# Mutations in a minibinder against GrpE

The target was protein GrpE from Actinomycetes.

Target sequence: MTGPASGPRHPEEEPRVVIRDKRRIDPESGTLRGSGAEPGADQAHAGPGAGSPFPAGSPGQVPGDPNQAAQALHAELADPVAAVELEQARQEAAERTADLQRVTAEYANYRRRVDRDREQVVTAAKGSVIADLLPVLDDLDRAAAHGDLTGSFKAVADKLQGVLSKLGLEPVGAQGDVFDPAQHEAVQFETSAEVTEPTVSAVFRHGYRLGDRLVRPAVVVVTGPEHESPAAGETPAG

Starting binder sequence: DDDDDLDDLEFLIELLFALLMLLAAMDSEADGGGSGGRRRRLRRAIEDFMRRLARKIFVVMRYARRRERRRDDDDDFDD

Computed backbone of the complex, before any changes:
Amino acid sequence: MTGPASGPRHPEEEPRVVIRDKRRIDPESGTLRGSGAEPGADQAHAGPGAGSPFPAGSPGQVPGDPNQAAQALHAELADPVAAVELEQARQEAAERTADLQRVTAEYANYRRRVDRDREQVVTAAKGSVIADLLPVLDDLDRAAAHGDLTGSFKAVADKLQGVLSKLGLEPVGAQGDVFDPAQHEAVQFETSAEVTEPTVSAVFRHGYRLGDRLVRPAVVVVTGPEHESPAAGETPAG
Amino acid sequence: DDDDDLDDLEFLIELLFALLMLLAAMDSEADGGGSGGRRRRLRRAIEDFMRRLARKIFVVMRYARRRERRRDDDDDFDD
Repeated sequence: MTGPASGPRHPEEEPRVVIRDKRRIDPESGTLRGSGAEPGADQAHAGPGAGSPFPAGSPGQVPGDPNQAAQALHAELADPVAAVELEQARQEAAERTADLQRVTAEYANYRRRVDRDREQVVTAAKGSVIADLLPVLDDLDRAAAHGDLTGSFKAVADKLQGVLSKLGLEPVGAQGDVFDPAQHEAVQFETSAEVTEPTVSAVFRHGYRLGDRLVRPAVVVVTGPEHESPAAGETPAG
Repeated sequence: DDDDDLDDLEFLIELLFALLMLLAAMDSEADGGGSGGRRRRLRRAIEDFMRRLARKIFVVMRYARRRERRRDDDDDFDD
């Protein structure tokens, strides 16, 4: 599972939030009212301020006075219903606008996720090809070790190595290298008075790196000093 | 981004052609060695890998085409 995270993707899509209002909200063509869009809101309930069709200054009077009754009737007819309906329409529009904004943001996030998944498929295919190539390269190394790489076969094998190097695939592990556990897997250890630090003395299988990423370590024999070298190592008394 | 996908596809195709050249060079020199078993196994391994490589090229090409069609459809669809 510890595959090479390609690192945080370049977050290029965030600055496009303004543009995500782009189509549905294209205000040039945007509808005036029904633009509230998805009524996925839990706003089936009445809006706030529900229930008072009367002007706030109207006392809650019983109409025993004919003038008061007439004024109450006129006040009741003087657009209190229109005012309530306007406020309800504004509340509904605001709620639909918020719902639209939320759905738009969720869609933008979904779109970015789909694009990342497509890039992951291509990158995984490249990595899979490289992993499958390594046994072929090992077989070429074996053929070379048996002297089978001669003539034009060797020339084209060298060209293949050039193509791989141009594409960033480089071998790891050479006799004489200082042992580095980040790049080498030691499967056999020896000692010698002729080395002052752990050194790769044989390569059983080359490792490879692609660019800066290690694809696999080299499998090597490491030869270390017979004694932990003192810092200066000037006394090779065995 | 889209350039990275095309670069990856170009990498796979260039690798396939290099392996084709290697097989041709092996065939022109296959008669010389007493190592026919090793050379035949190597040739087989290269051929098997090239078959898998061609499949993966096909997969990458299908995803590249889908990606471009979706991008175009999304622009139209987003309008």

All structures and binding outcomes described here were predicted by computation rather than measured.

## Candidate 1: D1V+R38H+F49E+D78E

This candidate's predicted engagement with the target faded sharply relative to the template (the best design so far), and it had no reliable pose. In the template, binder Phe49 lay against target Val129, Asp132, Leu133 and Val136, a largely nonpolar, partly acidic patch probably ill-suited to glutamate. Binder Arg38 and Asp78 had formed salt bridges with target Asp148 and Arg111, so other causes were possible.

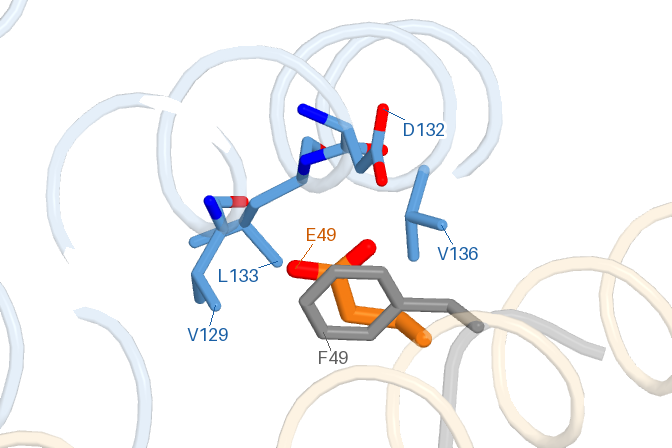
F49E near target Val129, Asp132, Leu133 and Val136, with the old side chain gray, the new one orange and target residues blue. Here and below, any dashes link polar atoms that lie close in one sampled model; the description keeps to bonds found in a majority of the models.

## Candidate 2: A25N+F49L+R66Q+R71H

These mutations were expected to lower affinity greatly, and no dependable complex emerged. Binder Arg66 and Arg71 had lacked stable contacts, pointing to the other sites. Leucine may have underfilled the space of Phe49, or polar Asn25 may have fitted poorly where alanine had met target Val156.

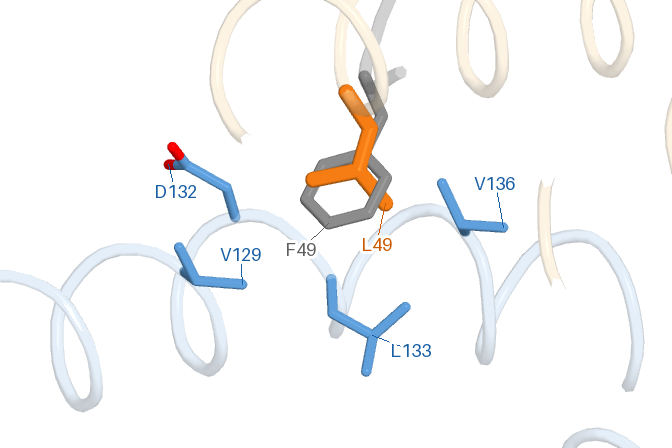
F49L beside target Val129, Asp132, Leu133 and Val136.

## Candidate 3: A18L

A18L performed better than the template in the prediction and replaced it. Binder Ala18, in the first helix, had only grazed target Leu160 and Val163, whereas leucine packed against both and against Lys159. The larger side chain probably filled vacant hydrophobic space. The gain came despite loss of the salt bridge from binder Glu14 to target Lys166.

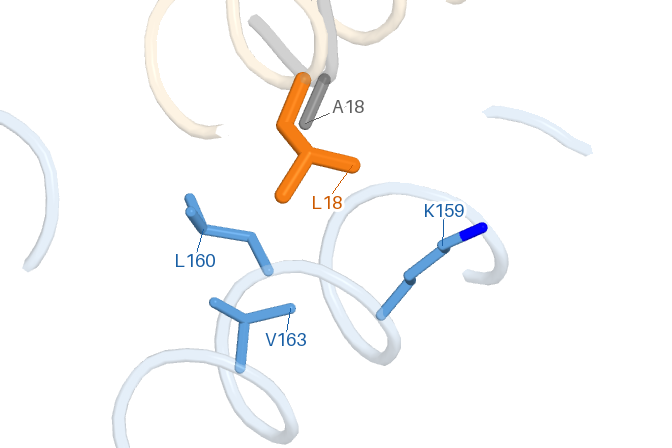
A18L with target Lys159, Leu160 and Val163.

## Candidate 4: R66E

The R66E variant's engagement likely remained steady, and the template was kept. The pose shifted, but neither side chain at this second-helix position held a lasting target contact, which may explain why charge reversal was tolerated.

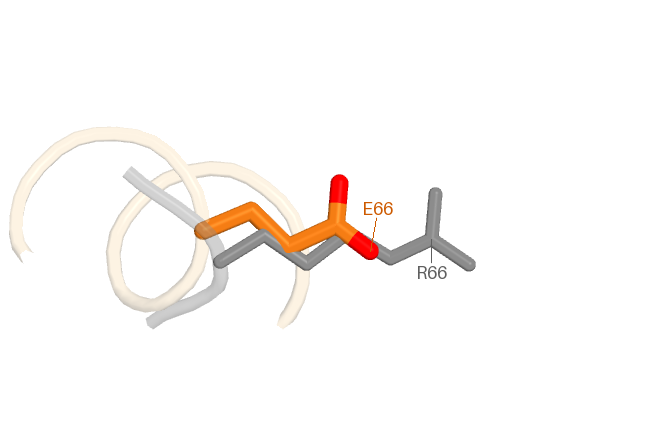
R66E, with no target residue near enough to draw.

## Candidate 5: D2S+E14D+A25V+F49Q

This set was expected to reduce affinity severely and yielded no trustworthy pose. Glutamine removed the binder's aromatic ring from target Val129, Asp132 and Leu133, while valine added bulk where Ala25 had met target Ser152 and Phe153. Every replacement of Phe49 had now accompanied a steep predicted loss, although never as a lone mutation.

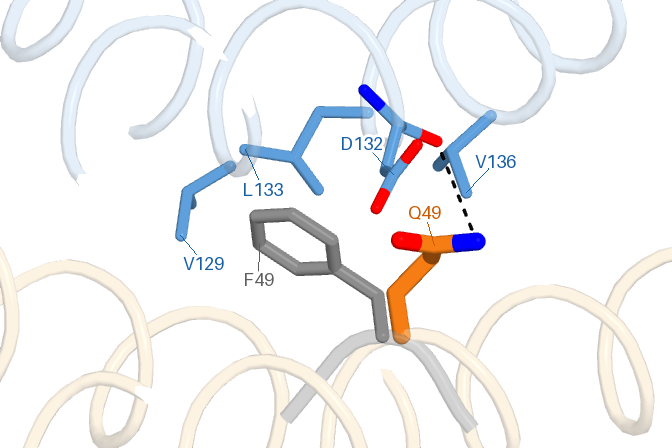
F49Q near target Val129, Asp132, Leu133 and Val136.

## Candidate 6: L15M+M26L

L15M+M26L fared worse than the template in the model. Binder Leu15 had rested on target Leu133, whereas methionine reached Leu160 and Leu164. Position 26 still met target Phe153, but the pose moved and binder Ala25 lost target Ser152. Both mutations preserved hydrophobicity, suggesting a problem of shape at one or both sites.

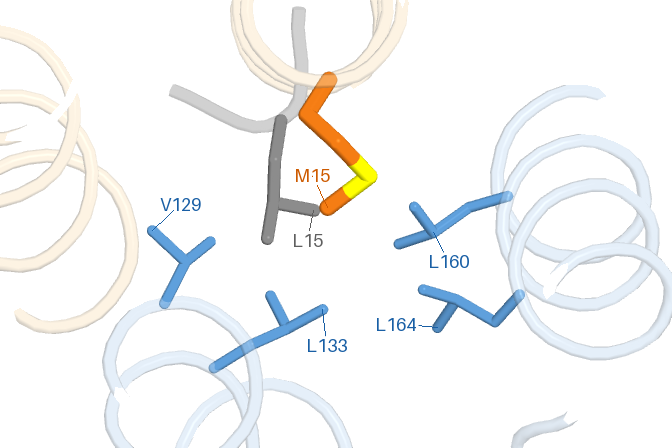
L15M among target Val129, Leu133, Leu160 and Leu164.

## Candidate 7: M21N

With M21N, predicted engagement held level, and the template stayed. Asparagine lay against target Val156 as methionine had, in a shifted pose. This contact apparently did not require a long hydrophobic side chain.

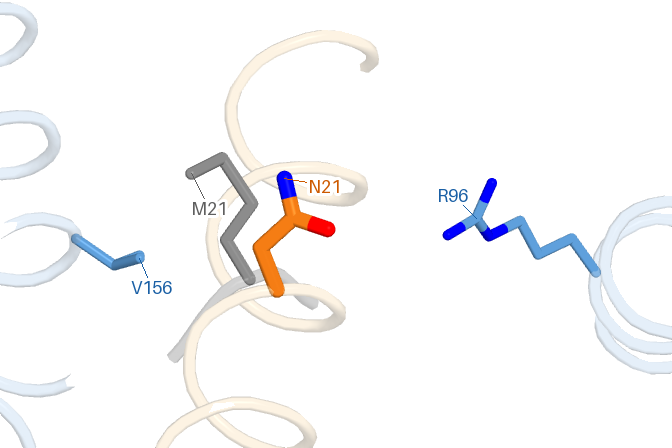
M21N with target Arg96 and Val156.

## Candidate 8: D2H+R71V

D2H+R71V was expected to leave affinity intact and was not adopted. The pose changed, but neither binder position touched the target consistently before or after, so the lost charges probably mattered little.

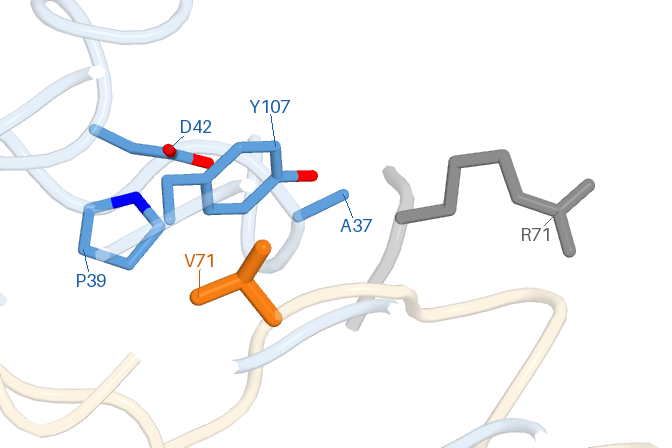
R71V with target Ala37, Pro39, Asp42 and Tyr107.

## Candidate 9: R67E

R67E was modelled as on par with the template, which was retained. Binder Arg67 had sat near the like charge of target Arg118, while glutamate only brushed Val114 and Arg118. No salt bridge formed, perhaps explaining why relieving the repulsion brought no evident benefit.

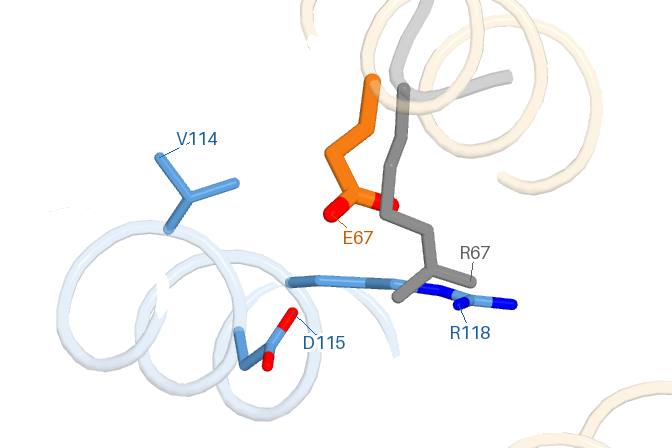
R67E near target Val114, Asp115 and Arg118.

## Candidate 10: L15K

The L15K variant's predicted engagement fell steeply, leaving no credible pose. Binder Leu15 had packed against target Leu133, within a hydrophobic surface including Val129 and Leu160. The cost of burying a charge there was the likely cause.

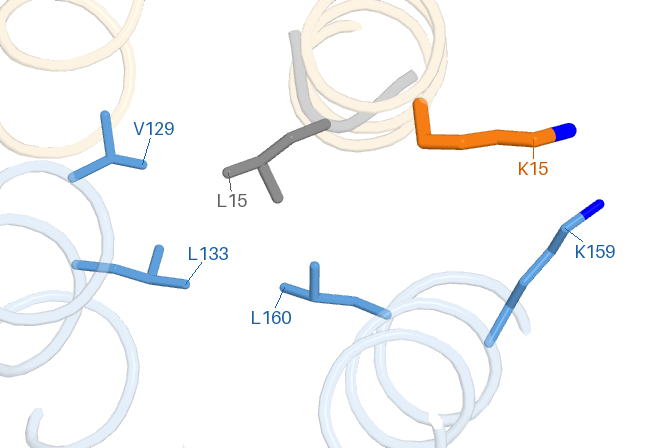
L15K amid target Val129, Leu133, Lys159 and Leu160.

## Candidate 11: D1N+R52Y+R66K+F77L

This combination was expected to lower affinity and was set aside. Binder Tyr52 hydrogen-bonded to target Ser128 and Asp132 and packed against Val129, but gave up arginine's salt bridge to Asp132. As the pose shifted, binder Lys56 also lost its bonds to Ser128 and Asp132. Asn1 met target Glu119, while positions 66 and 77 remained free. The new contacts may not have repaid the lost charge pairing.

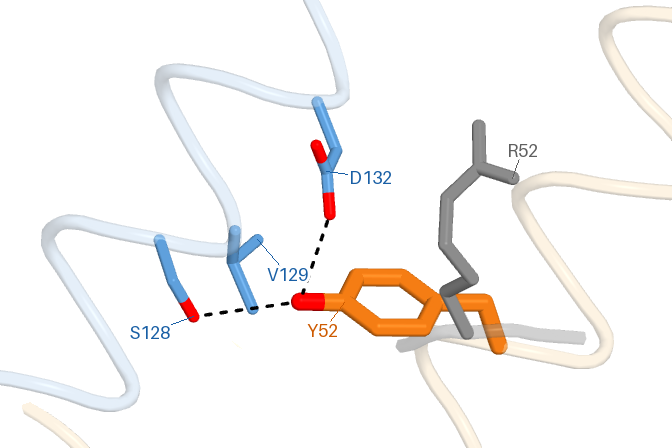
R52Y beside target Ser128, Val129 and Asp132.

## Candidate 12: D8I+E29Q

D8I+E29Q outperformed the template in the prediction and was carried forward. Isoleucine at binder position 8 offered target Val122 a nonpolar partner, and although the Asp8 salt bridge to target Lys126 disappeared, binder Asp7 took it over in the shifted pose. In the loop between the binder's helices, Glu29 had hydrogen-bonded to target Ser152 and the Phe153 backbone; glutamine instead bonded to Thr150 and packed against Phe153. Either mutation, or both, could have supplied the gain.

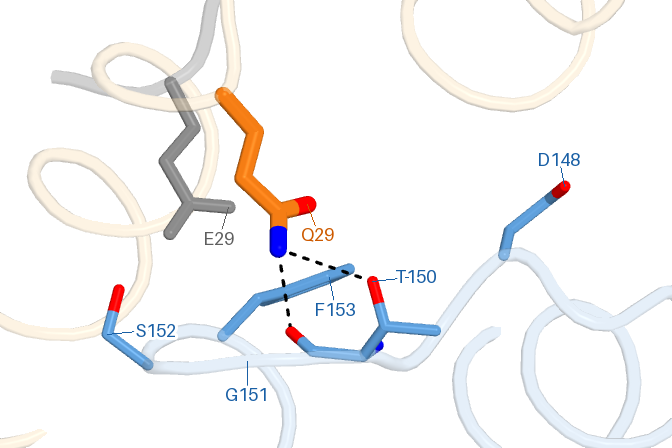
E29Q with target Asp148, Thr150, Gly151, Ser152 and Phe153.

## Candidate 13: F11M+L19I

Engagement by F11M+L19I likely stayed unchanged, and the template stood. Binder Met11 kept target Lys126 and Leu167 but lost phenylalanine's contacts with Val129 and Ile130, and the Asp7 salt bridge lapsed. Ile19, like leucine, only skimmed target Leu133 and Leu160. The remaining nonpolar packing apparently sufficed.

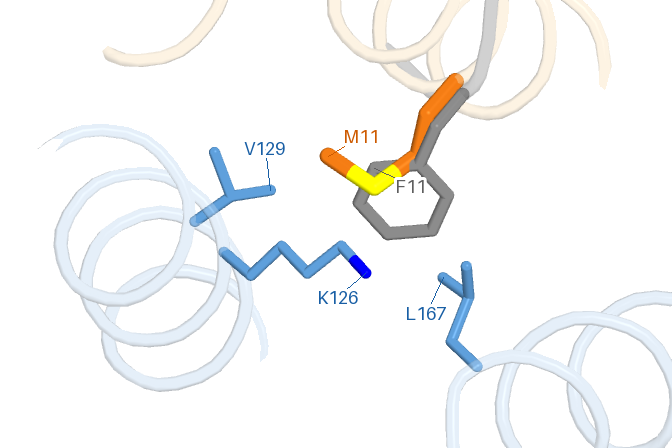
F11M against target Lys126, Val129 and Leu167.

## Candidate 14: D4A+M21Q+R41S+E47R

These mutations were expected to preserve affinity and were not retained. Binder Ala4 still touched target Arg118, without aspartate's salt bridge or Val122 contact. Ser41 gave up a salt bridge to target Asp139 but also removed a positive charge near Arg142, possibly an even trade. Gln21 stayed on target Val156, and position 47 had no stable partner.

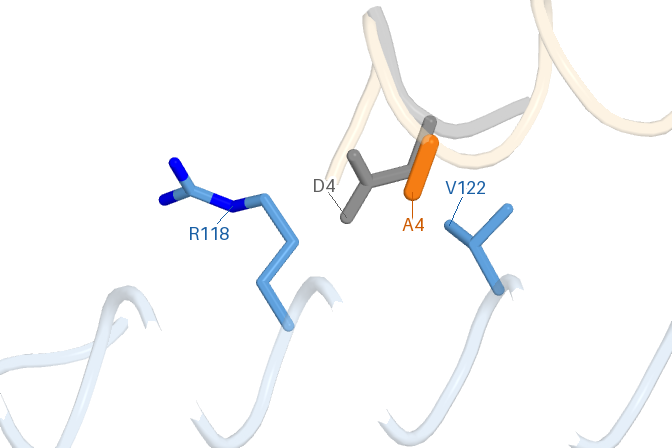
D4A near target Arg118 and Val122.

## Candidate 15: D4A+D7E+R52K+E68R

This candidate did better than the template computationally and succeeded it. Binder Glu7 kept the salt bridge to target Lys126 and, being longer than aspartate, also packed against Val122. Lys52 settled against target Asp132, which arginine had scarcely reached in this template. Ala4 again traded its Arg118 salt bridge for simple packing, and Arg68 made no steady contact. Closer fit at positions 7 and 52 was a plausible explanation, though neither was tested alone.

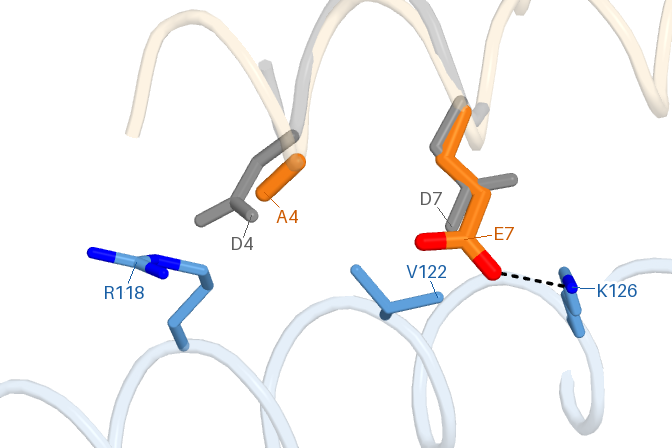
D7E and D4A with target Arg118, Val122 and Lys126.

## Candidate 16: L15M+M21Q

Predicted engagement for L15M+M21Q remained about the same, so the template was kept. Binder Met15 lightly touched target Val129, Leu133 and Leu160, as leucine had, plus Leu164. Gln21 only grazed target Val156 and Lys159, loosening methionine's contact with Val156. The tolerance of Met15 suggested that candidate 6 had suffered from M26L or from its different background.

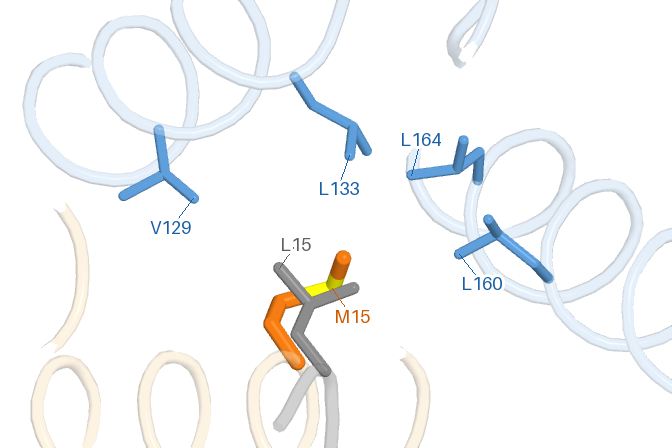
L15M with target Val129, Leu133, Leu160 and Leu164.

## Final design

The best design was candidate 15, carrying D4A+D7E+D8I+A18L+E29Q+R52K+E68R. It was predicted to bind far better than the starting binder, with a confidently modelled interface.

Final binder sequence: DDDADLEILEFLIELLFLLLMLLAAMDSQADGGGSGGRRRRLRRAIEDFMRKLARKIFVVMRYARRRRRRRDDDDDFDD

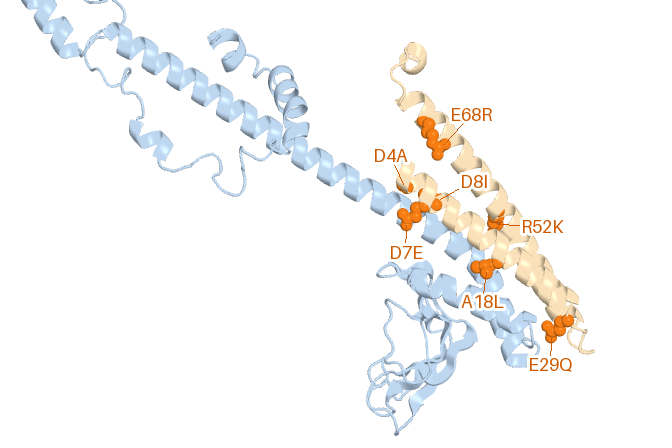
The final complex, with the target pale blue, the binder pale orange and side chains differing from the start as orange spheres.

## What the predictions favored for this target

The predictions favored hydrophobic coverage of the target's helices. Binder Leu18 covered target Lys159, Leu160 and Val163, and A18L was the only gain traced to a single mutation. Binder Phe49 and an uncharged, nonpolar residue at position 15 faced the patch around target Val129 and Leu133. Binder Leu22, Met26 and Leu42 gathered around target Phe153, while Ile8 met Val122 and Ala125, and Phe11 met Lys126, Val129 and Leu167.

Around this core, the favored design paired binder Glu7 with target Lys126, Lys52 and Lys56 with Asp132, and Arg38 with Asp148, and its neutral Gln29 hydrogen-bonded to Thr150. Binder position 21 accepted polar residues, and mutations at 2, 66, 67 and 71 could be made with little predicted effect.

The clearest change to avoid was lysine at binder position 15. On evidence from combined mutations only, the predictions also argued against replacing Phe49, enlarging Ala25, exchanging Met26 for leucine or placing tyrosine at position 52.